The target was a phosphopantetheine-containing protein from Enterobacterales.

Target sequence: MEKYQQVYDTLCEMICDAKDLDASQLSPEMPLPQLKLDSLDYVEMMVLAKREFGVTLNAEMFIEHPNMTLGELCHVLAEQKK

Starting antibody Fv: VH: QVQLQESGPGLVKPSETLSLTCTVSGFSVDDYFLHWVRQAPGKGLEWLGVIILGTITHYNTPFTSRLTISVDTSKNQFSLKLSSVTAADTAVYYCARYGRHEPPHWGQGTLVTVSS VL: EIVLTQSPDFQSVTPKEKVTITCRASQSVEKYLHWYQQKPDQSPKLLIKHATKLESGIPSRFSGSGSGTDFTLTINSLEAEDAATYYCQQIFTLRFTFGQGTKLEIK

Predicted complex (target, then binder):
């Protein structure tokens, strides 16, 4: 739970900064495509995941789970967080 | 304590390969966006390219045939190789770490002169 | 390729005056534009990130404005130490680019 919330807060900060959103506009139920991230935003998320959580993400995860939600991504990171 | 330091020969002969190394401390070379930028004497900043997560590279268009950026994770270094140099490649070369959402950290720069 | 065009190329300025430097992008870069200061024989120093956000440790006389294609760096009440060359940089695309630079000198 603390790991999940820490991951969620970190990702939300990056997304809010990238898309000029307020944290209240985000929820764990939102599918990632709804955030309208461009390809560099996805690369930035991969860099952040490796740097902050020690988790290596790859593009196949997003391809195989095209409607992955923000909460689901946070659970993946929290489970693998070192 | 993030630090980047360029090293390599200050003089390179025309038609040879310019080779520089950036030694980093306070972070791992395979965890970030890592850039090479240069500045010819009296001129502006010119972005050369980036290596991302130690593997993904993108080069500025004029350099795609001559430039290679790579990492050595065991030494925590990343490098630049620029082939077939001419006097136009004389510049101060900087390594830097930055992305969209991180403050940049720059090396101090190293002058490379291309001259016979 | 996104071209950034700065104006002016050079300006001789008097201390305490307001200085404005512009950067125009050939296509929208949204907010993804940085401003740097560079003094002779030094590495570039970040002043403004994401068009408008003052970097920590930078004096409040520096400010940035704009989005999309038209951006402005402003120095309110110029000080002698602000004599330098200023660059805009876009980080909207992975192929980052810099403006050509604006040199400020003190009269």
């Amino acid at each position: 739970m603390e790991k999940y919330q820490q991951v969620y807060d970190t990702l939300c900060e990056m997304i809010c900064d990238a898309k000029d959103l307020d944290a209240s506009q985000l929820s764990p139920e939102m599918p990632l495509p709804q955030l309208k991230l461009d390809s560099l935003d996805y690369v930035e998320m991969m860099v952040l995941a490796k740097r902050e959580f020690g988790v290596t993400l790859n593009a196949e995860m997003f391809i195989e789970h095209p409607n992955m939600t923000l909460g689901e991504l946070c659970h993946v990171l929290a489970e693998q967080k070192k | 304590q993030v630090q980047l330091q360029e090293s390599g020969p200050g003089l390179v002969k025309p038609s040879e390969t310019l080779s520089l190394t950036c030694t980093v401390s306070g972070f791992s070379v395979d965890d970030y966006f890592l850039h090479w930028v240069r500045q010819a004497p009296g001129k502006g900043l010119e972005w050369l390219g980036v290596i991302i997560l130690g593997t993904i590279t993108h080069y500025n268009t004029p350099f795609t045939s001559r430039l290679t950026i790579s990492v050595d994770t065991s030494k925590n270094q990343f490098s630049l190789k620029l082939s077939s140099v001419t006097a136009a490649d004389t510049a101060v070369y900087y390594c830097a770490r930055y992305g969209r959402h991180e403050p940049p950290h720059w090396g101090q720069g190293t002058l490379v002169t291309v001259s016979s | 390729e996104i071209v950034l065009t700065q104006s002016p190329d050079f300006q001789s300025v008097t201390p305490k005056e307001k200085v404005t430097i512009t950067c125009r992008a050939s296509q929208s870069v949204e907010k993804y534009l940085h401003w740097y200061q560079q003094k002779p024989d030094q590495s570039p120093k970040l002043l403004i990130k994401h068009a408008t956000k003052l970097e920590s440790g930078i004096p409040s006389r520096f400010s940035g404005s704009g989005s999309g294609t038209d951006f402005t760096l402003t120095i309110n009440s110029l000080e002698a130490e602000d004599a330098a060359t200023y660059y805009c940089q876009q980080i909207f695309t992975l192929r980052f680019t810099f403006g050509q630079g604006t040199k400020l000198e003190i009269k």

All structures and effects described here were predicted by computation, and none was checked at the bench.

Round 1 tested His101Leu in VH CDR3, where the histidine lay against target Ala18 and Glu44. (Numbering is sequential along each chain.) The substitution was predicted to be neutral, so the starting design remained the reference. Leucine also reached target Met14, but VH Asp30 lost its salt bridge to target Lys50, and VH Leu53 left target Met46 and Lys50, perhaps cancelling the gain.

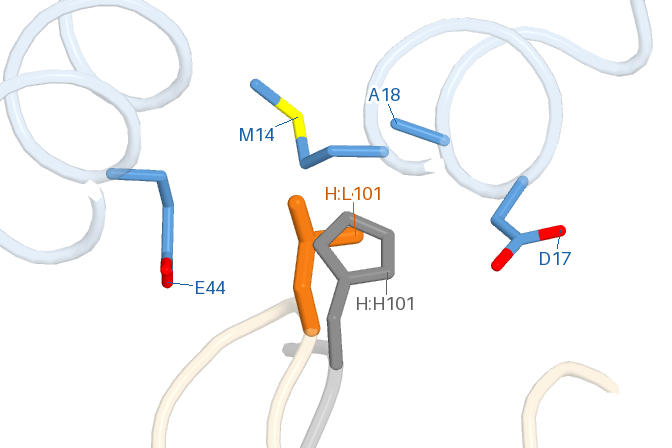
VH His101Leu, with the old side chain gray, the new one orange, and target Met14, Asp17, Ala18 and Glu44 blue. Each close-up shows one of several predicted models, with close polar atoms joined by dashes; some don't hold up in repeat predictions, and the text doesn't count them.

Round 2 made Leu53Phe in VH CDR2, whose leucine rested on the helical target residues Met46, Val47 and Lys50. The prediction was strongly deleterious. No reliable binding pose emerged, possibly because the ring was too bulky for this site.

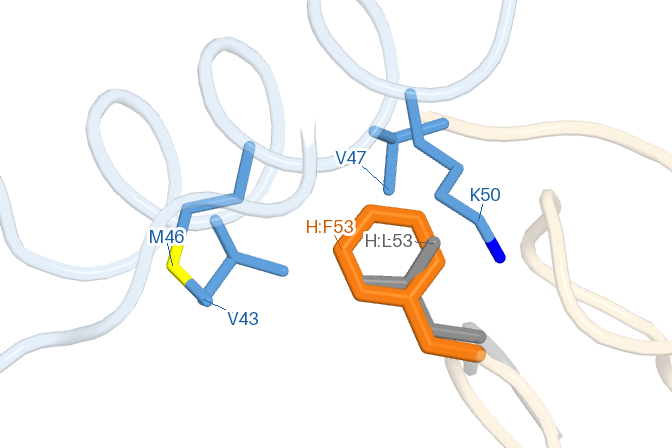
VH Leu53Phe, overlaid on the reference pose, with target Val43, Met46, Val47 and Lys50.

In round 3, Lys53Tyr in VL CDR2 replaced a lysine salt-bridged to target Asp17. This was predicted to be highly deleterious. The complex could not be modelled confidently, and loss of the charge pair was a plausible cause.

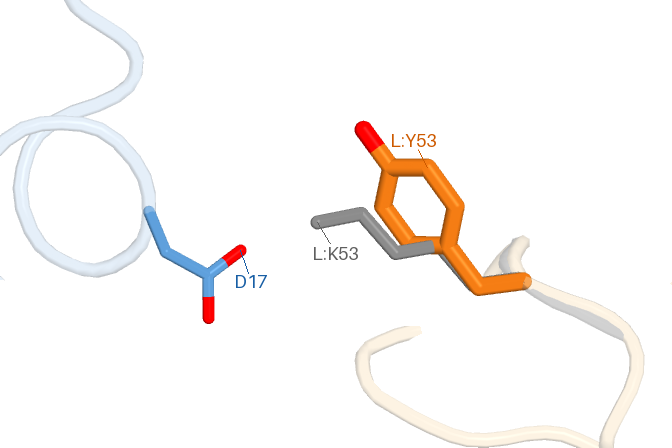
VL Lys53Tyr, overlaid on the reference pose, with target Asp17.

Round 4 tried Lys31Met in VL CDR1, where the lysine paired with target Asp20 and hydrogen-bonded to the backbone of target Asp17. It was predicted to be deleterious. The pose was uncertain, but methionine, although similarly long, lacks the charged amine behind those interactions.

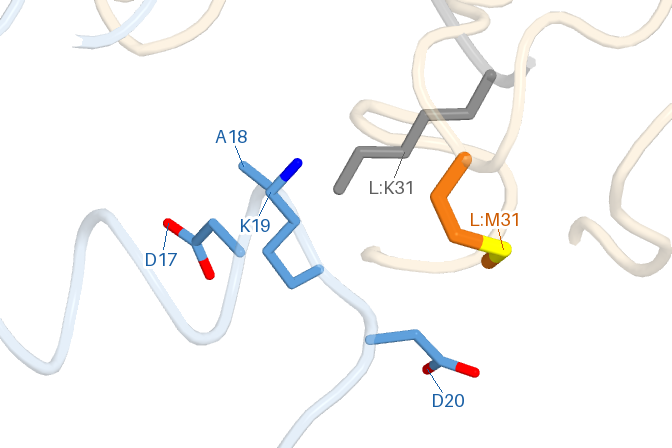
VL Lys31Met beside target Asp17, Ala18, Lys19 and Asp20.

Round 5 introduced Arg100Lys in VH CDR3. The arginine formed salt bridges with target Asp38 and Asp41 and leaned on target Leu40. Despite the conserved charge, the predicted effect was strongly deleterious. No dependable pose was found, hinting that the broad guanidinium group mattered.

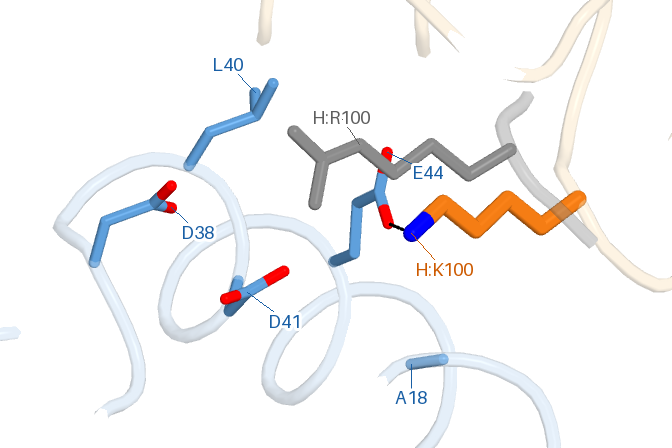
VH Arg100Lys with target Asp38, Leu40, Asp41 and Glu44.

Round 6 examined Phe33Leu in VH CDR1, where the ring covered target Leu40, Val43, Glu44 and Val47. The prediction was neutral, and phenylalanine stayed. Leucine only grazed that patch, while VH Tyr32 gained contact with target Val47 and VL Phe96 with target Leu40. Meanwhile, VH Asp30 and Leu53 lost interactions with target Lys50, and VH Glu102 approached the like-charged target Glu44. These shifts may have balanced out.

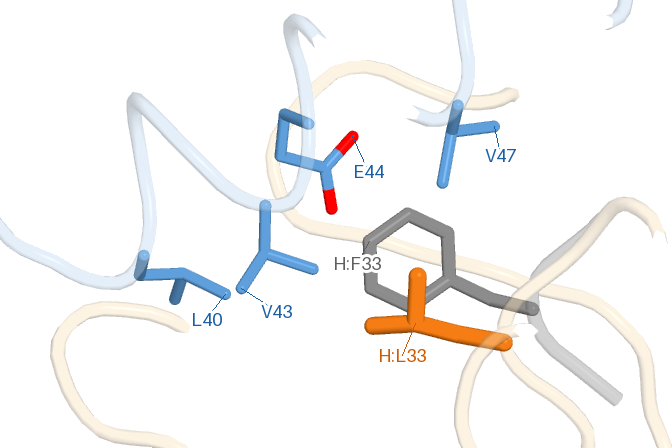
VH Phe33Leu with target Leu40, Val43, Glu44 and Val47.

Round 7 made Asp31Glu in VH CDR1, whose aspartate lay against target Lys50 and formed a salt bridge with it. The substitution was predicted to be strongly beneficial, and this variant became the reference. Glutamate keeps the charge and adds a methylene of reach, yet it only brushed target Val47, Lys50 and Arg51. The contacts did not explain the gain.

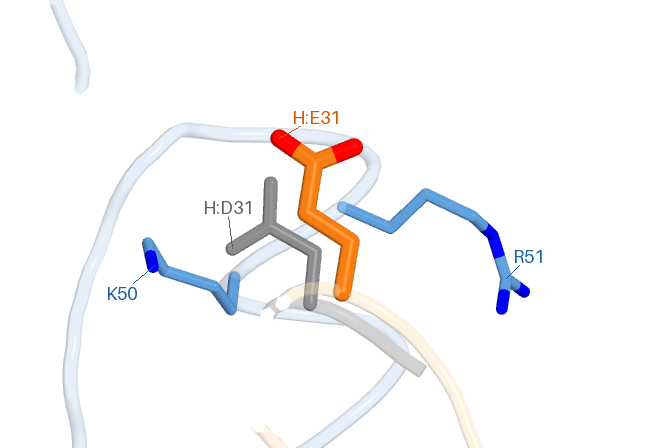
VH Asp31Glu beside target Lys50 and Arg51.

Round 8 tested Arg95Pro in VL CDR3, at an arginine with no persistent target contact. Predicted to be beneficial, it joined VH Glu31 in the reference. Proline made no lasting contact either, but neighbouring VL Phe96 now settled against target Leu40. Because proline restricts the backbone, it may have favored a useful loop shape.

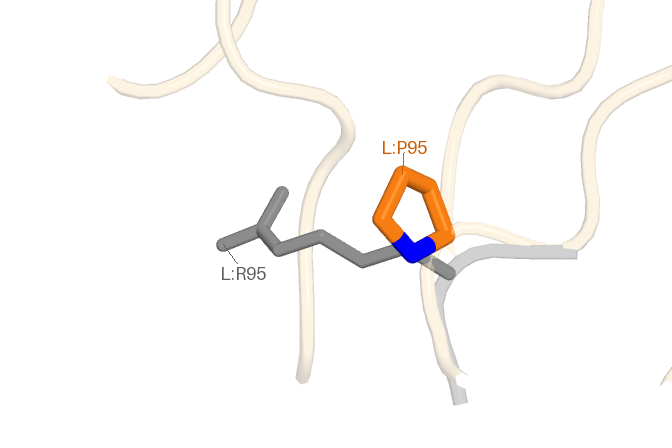
VL Arg95Pro, with no target residue near enough to draw.

Round 9 applied VH His101Leu to this reference, in which the histidine hydrogen-bonded to target Asp17 and touched target Ala18. This time it was predicted to be beneficial and was carried forward. Leucine nestled against target Met14, Asp17 and Ala18, plausibly suiting a partly nonpolar helix face. Given the neutral result in round 1, its value apparently depended on the intervening substitutions.

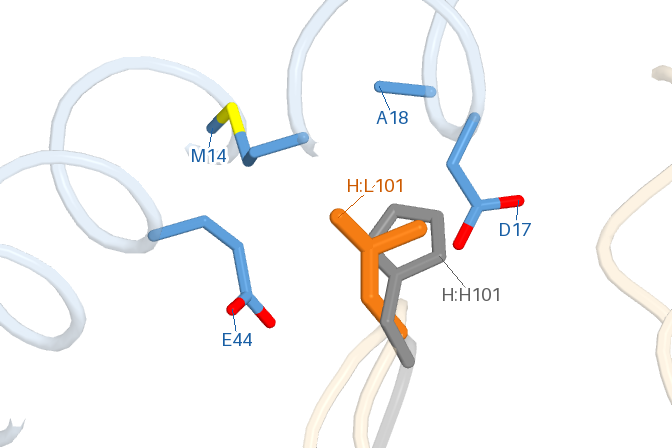
VH His101Leu with target Met14, Asp17, Ala18 and Glu44.

In round 10, VH Leu53Asp replaced the leucine contacting target Met46, Val47 and Lys50. The effect was predicted to be neutral, so leucine was retained. Aspartate lost target Met46 but kept the other contacts, and both it and VH Asp30 gained backbone hydrogen bonds with target Lys50. Polar interactions may have compensated for the reduced packing.

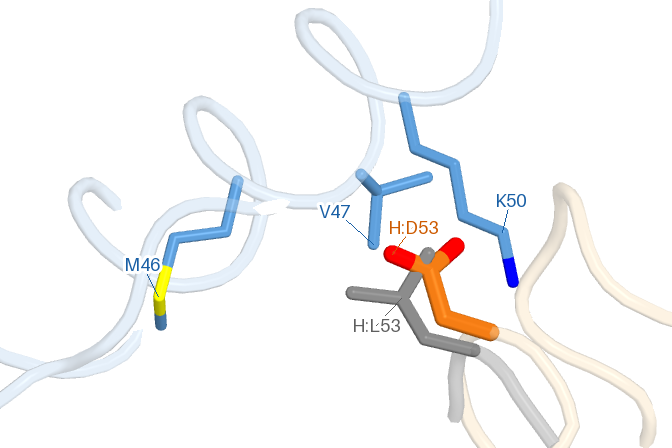
VH Leu53Asp with target Met46, Val47 and Lys50.

Round 11 tried Tyr32Gln in VH CDR1, where the tyrosine lay against target Arg51. A deleterious effect was predicted. Glutamine made only glancing contact with target Val47 and Arg51, probably because it lacked the ring's broad surface for supporting an arginine.

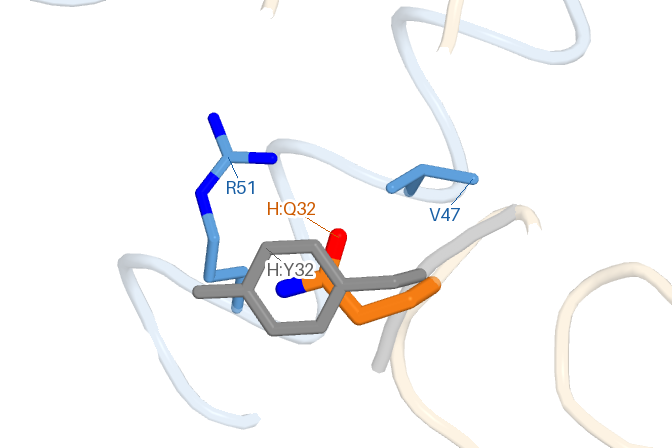
VH Tyr32Gln beside target Val47 and Arg51.

Round 12 returned to VH Arg100Lys. Besides bridging target Asp38 and Asp41 and touching target Leu40, the arginine now met target Glu44 through packing and a backbone hydrogen bond. The prediction was again strongly deleterious. Lysine held only target Leu40 and Asp41, suggesting that its compact amine could not span the acidic site as guanidinium did.

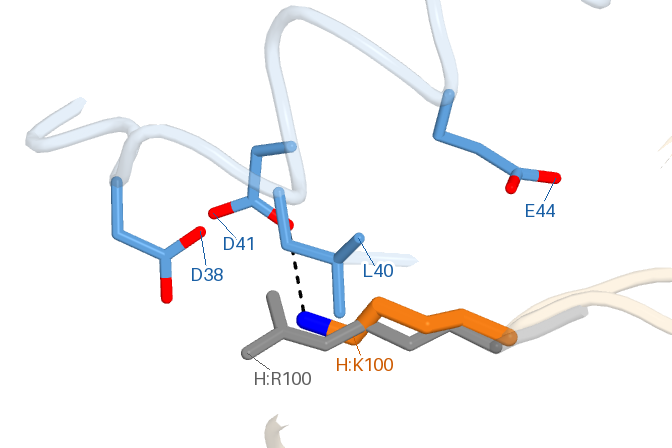
VH Arg100Lys with target Asp38, Leu40, Asp41 and Glu44.

Round 13 introduced VL Lys31Tyr. In this reference, the lysine formed salt bridges with target Asp17 and Asp20, hydrogen-bonded to the former's backbone and rested against the latter. The substitution was predicted to be deleterious. Tyrosine found no stable contact, which, together with the methionine result, pointed to a need for positive charge.

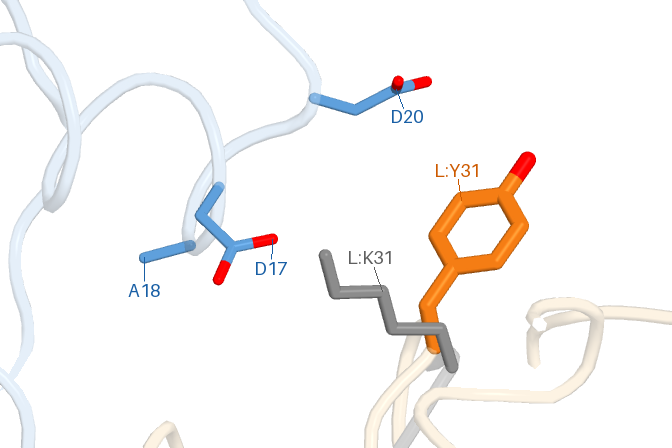
VL Lys31Tyr with target Asp17, Ala18 and Asp20.

Round 14 examined Phe92Leu in VL CDR3, whose ring only skimmed target Asp38 and Leu40. It was predicted to be highly deleterious. Leucine still brushed target Leu40, and so small a change in contacts did not account for the result. The ring might have supported the binder's own loops.

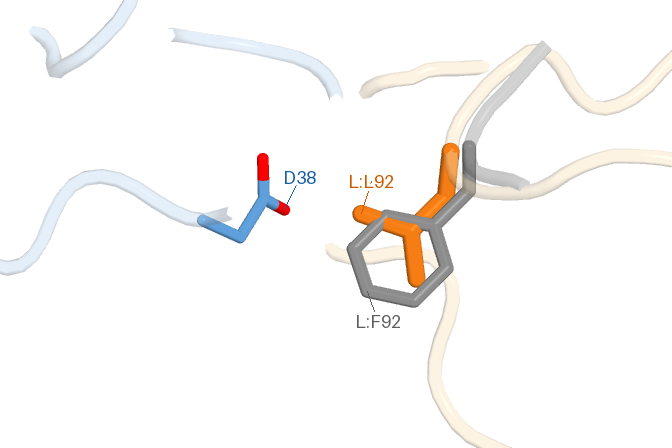
VL Phe92Leu beside target Asp38.

Round 15 made Tyr32Val in VL CDR1, where the tyrosine hydrogen-bonded to the backbone of target Ala18. The predicted effect was strongly deleterious. Valine had no consistent target contact, and adjacent VL Lys31 lost its hydrogen bond to target Asp17 and its packing against target Asp20. A short side chain without a hydroxyl seemed to loosen this whole stretch.

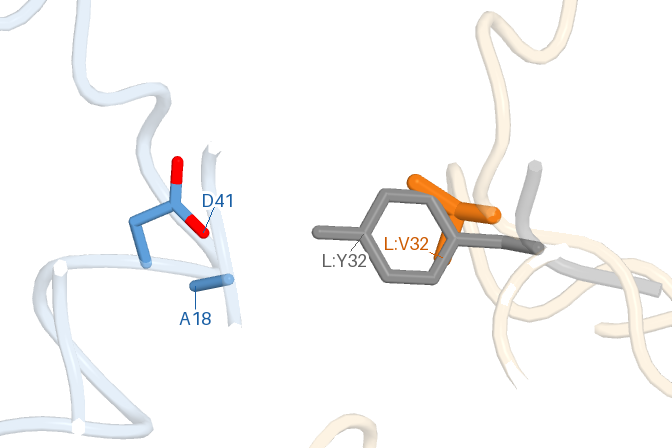
VL Tyr32Val with target Ala18 and Asp41.

Round 16 tested Glu102Ala in VH CDR3. The glutamate paired with target Arg51 while sitting near the negative charge of target Glu44. Its replacement was predicted to be deleterious. Alanine did not steadily engage the target, so the salt bridge had probably outweighed any repulsion.

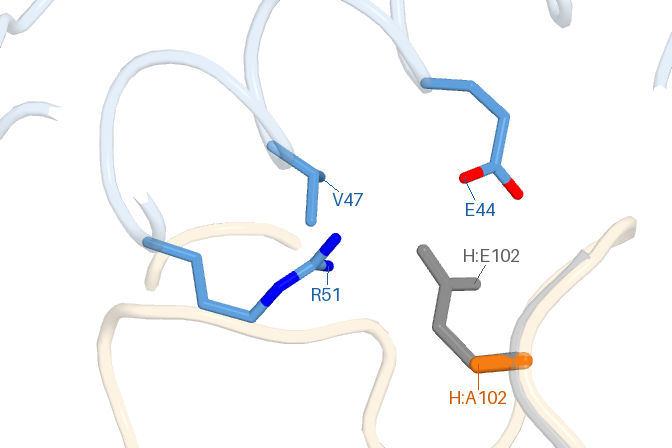
VH Glu102Ala with target Glu44, Val47 and Arg51.

In round 17, VH Leu53Trp replaced the leucine lying on target Met46, Val47 and Lys50. A strongly deleterious effect was predicted. The binder could not be placed reliably, as with phenylalanine. Since aspartate was tolerated, size appeared to matter more here than hydrophobicity.

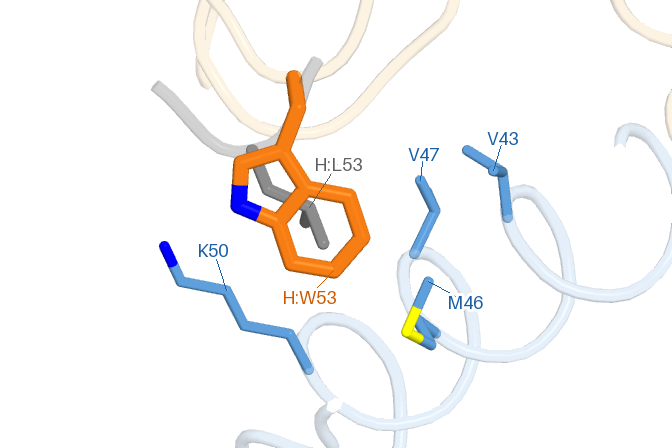
VH Leu53Trp, overlaid on the reference pose, with target Val43, Met46, Val47 and Lys50.

The best design overall was the round 9 variant, combining VH Asp31Glu, VL Arg95Pro and VH His101Leu. Together these were predicted to be strongly beneficial relative to the start, and the interface was modelled with confidence.

Final design: VH: QVQLQESGPGLVKPSETLSLTCTVSGFSVDEYFLHWVRQAPGKGLEWLGVIILGTITHYNTPFTSRLTISVDTSKNQFSLKLSSVTAADTAVYYCARYGRLEPPHWGQGTLVTVSS VL: EIVLTQSPDFQSVTPKEKVTITCRASQSVEKYLHWYQQKPDQSPKLLIKHATKLESGIPSRFSGSGSGTDFTLTINSLEAEDAATYYCQQIFTLPFTFGQGTKLEIK

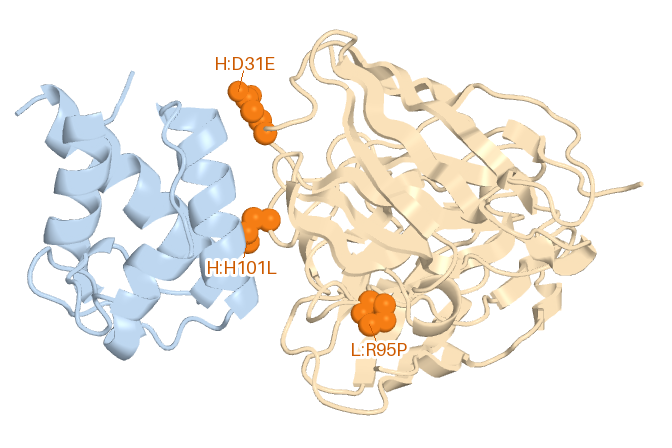
The final complex, with the target pale blue, the binder pale orange and side chains differing from the start as orange spheres.

For this target, the predictions favored positive side chains facing its acidic residues: specifically arginine at VH 100 for target Asp38 and Asp41, and lysines at VL 31 and 53 around target Asp17 and Asp20. Near the basic target Lys50 and Arg51, they favored glutamates at VH 31 and 102 and tyrosine at VH 32. Nonpolar side chains suited the helix faces, with phenylalanine or leucine at VH 33 and, alongside VH Glu31 and VL Pro95, leucine at VH 101. VL Tyr32 supplied a hydrogen bond to the target backbone, while VL Phe92 and Pro95 were preferred despite little or no direct contact. The predictions argued against bulky aromatics at VH 53, lysine at VH 100, uncharged replacements at VL 31, VL 53 or VH 102, and smaller side chains in place of VH Tyr32, VL Tyr32 or VL Phe92.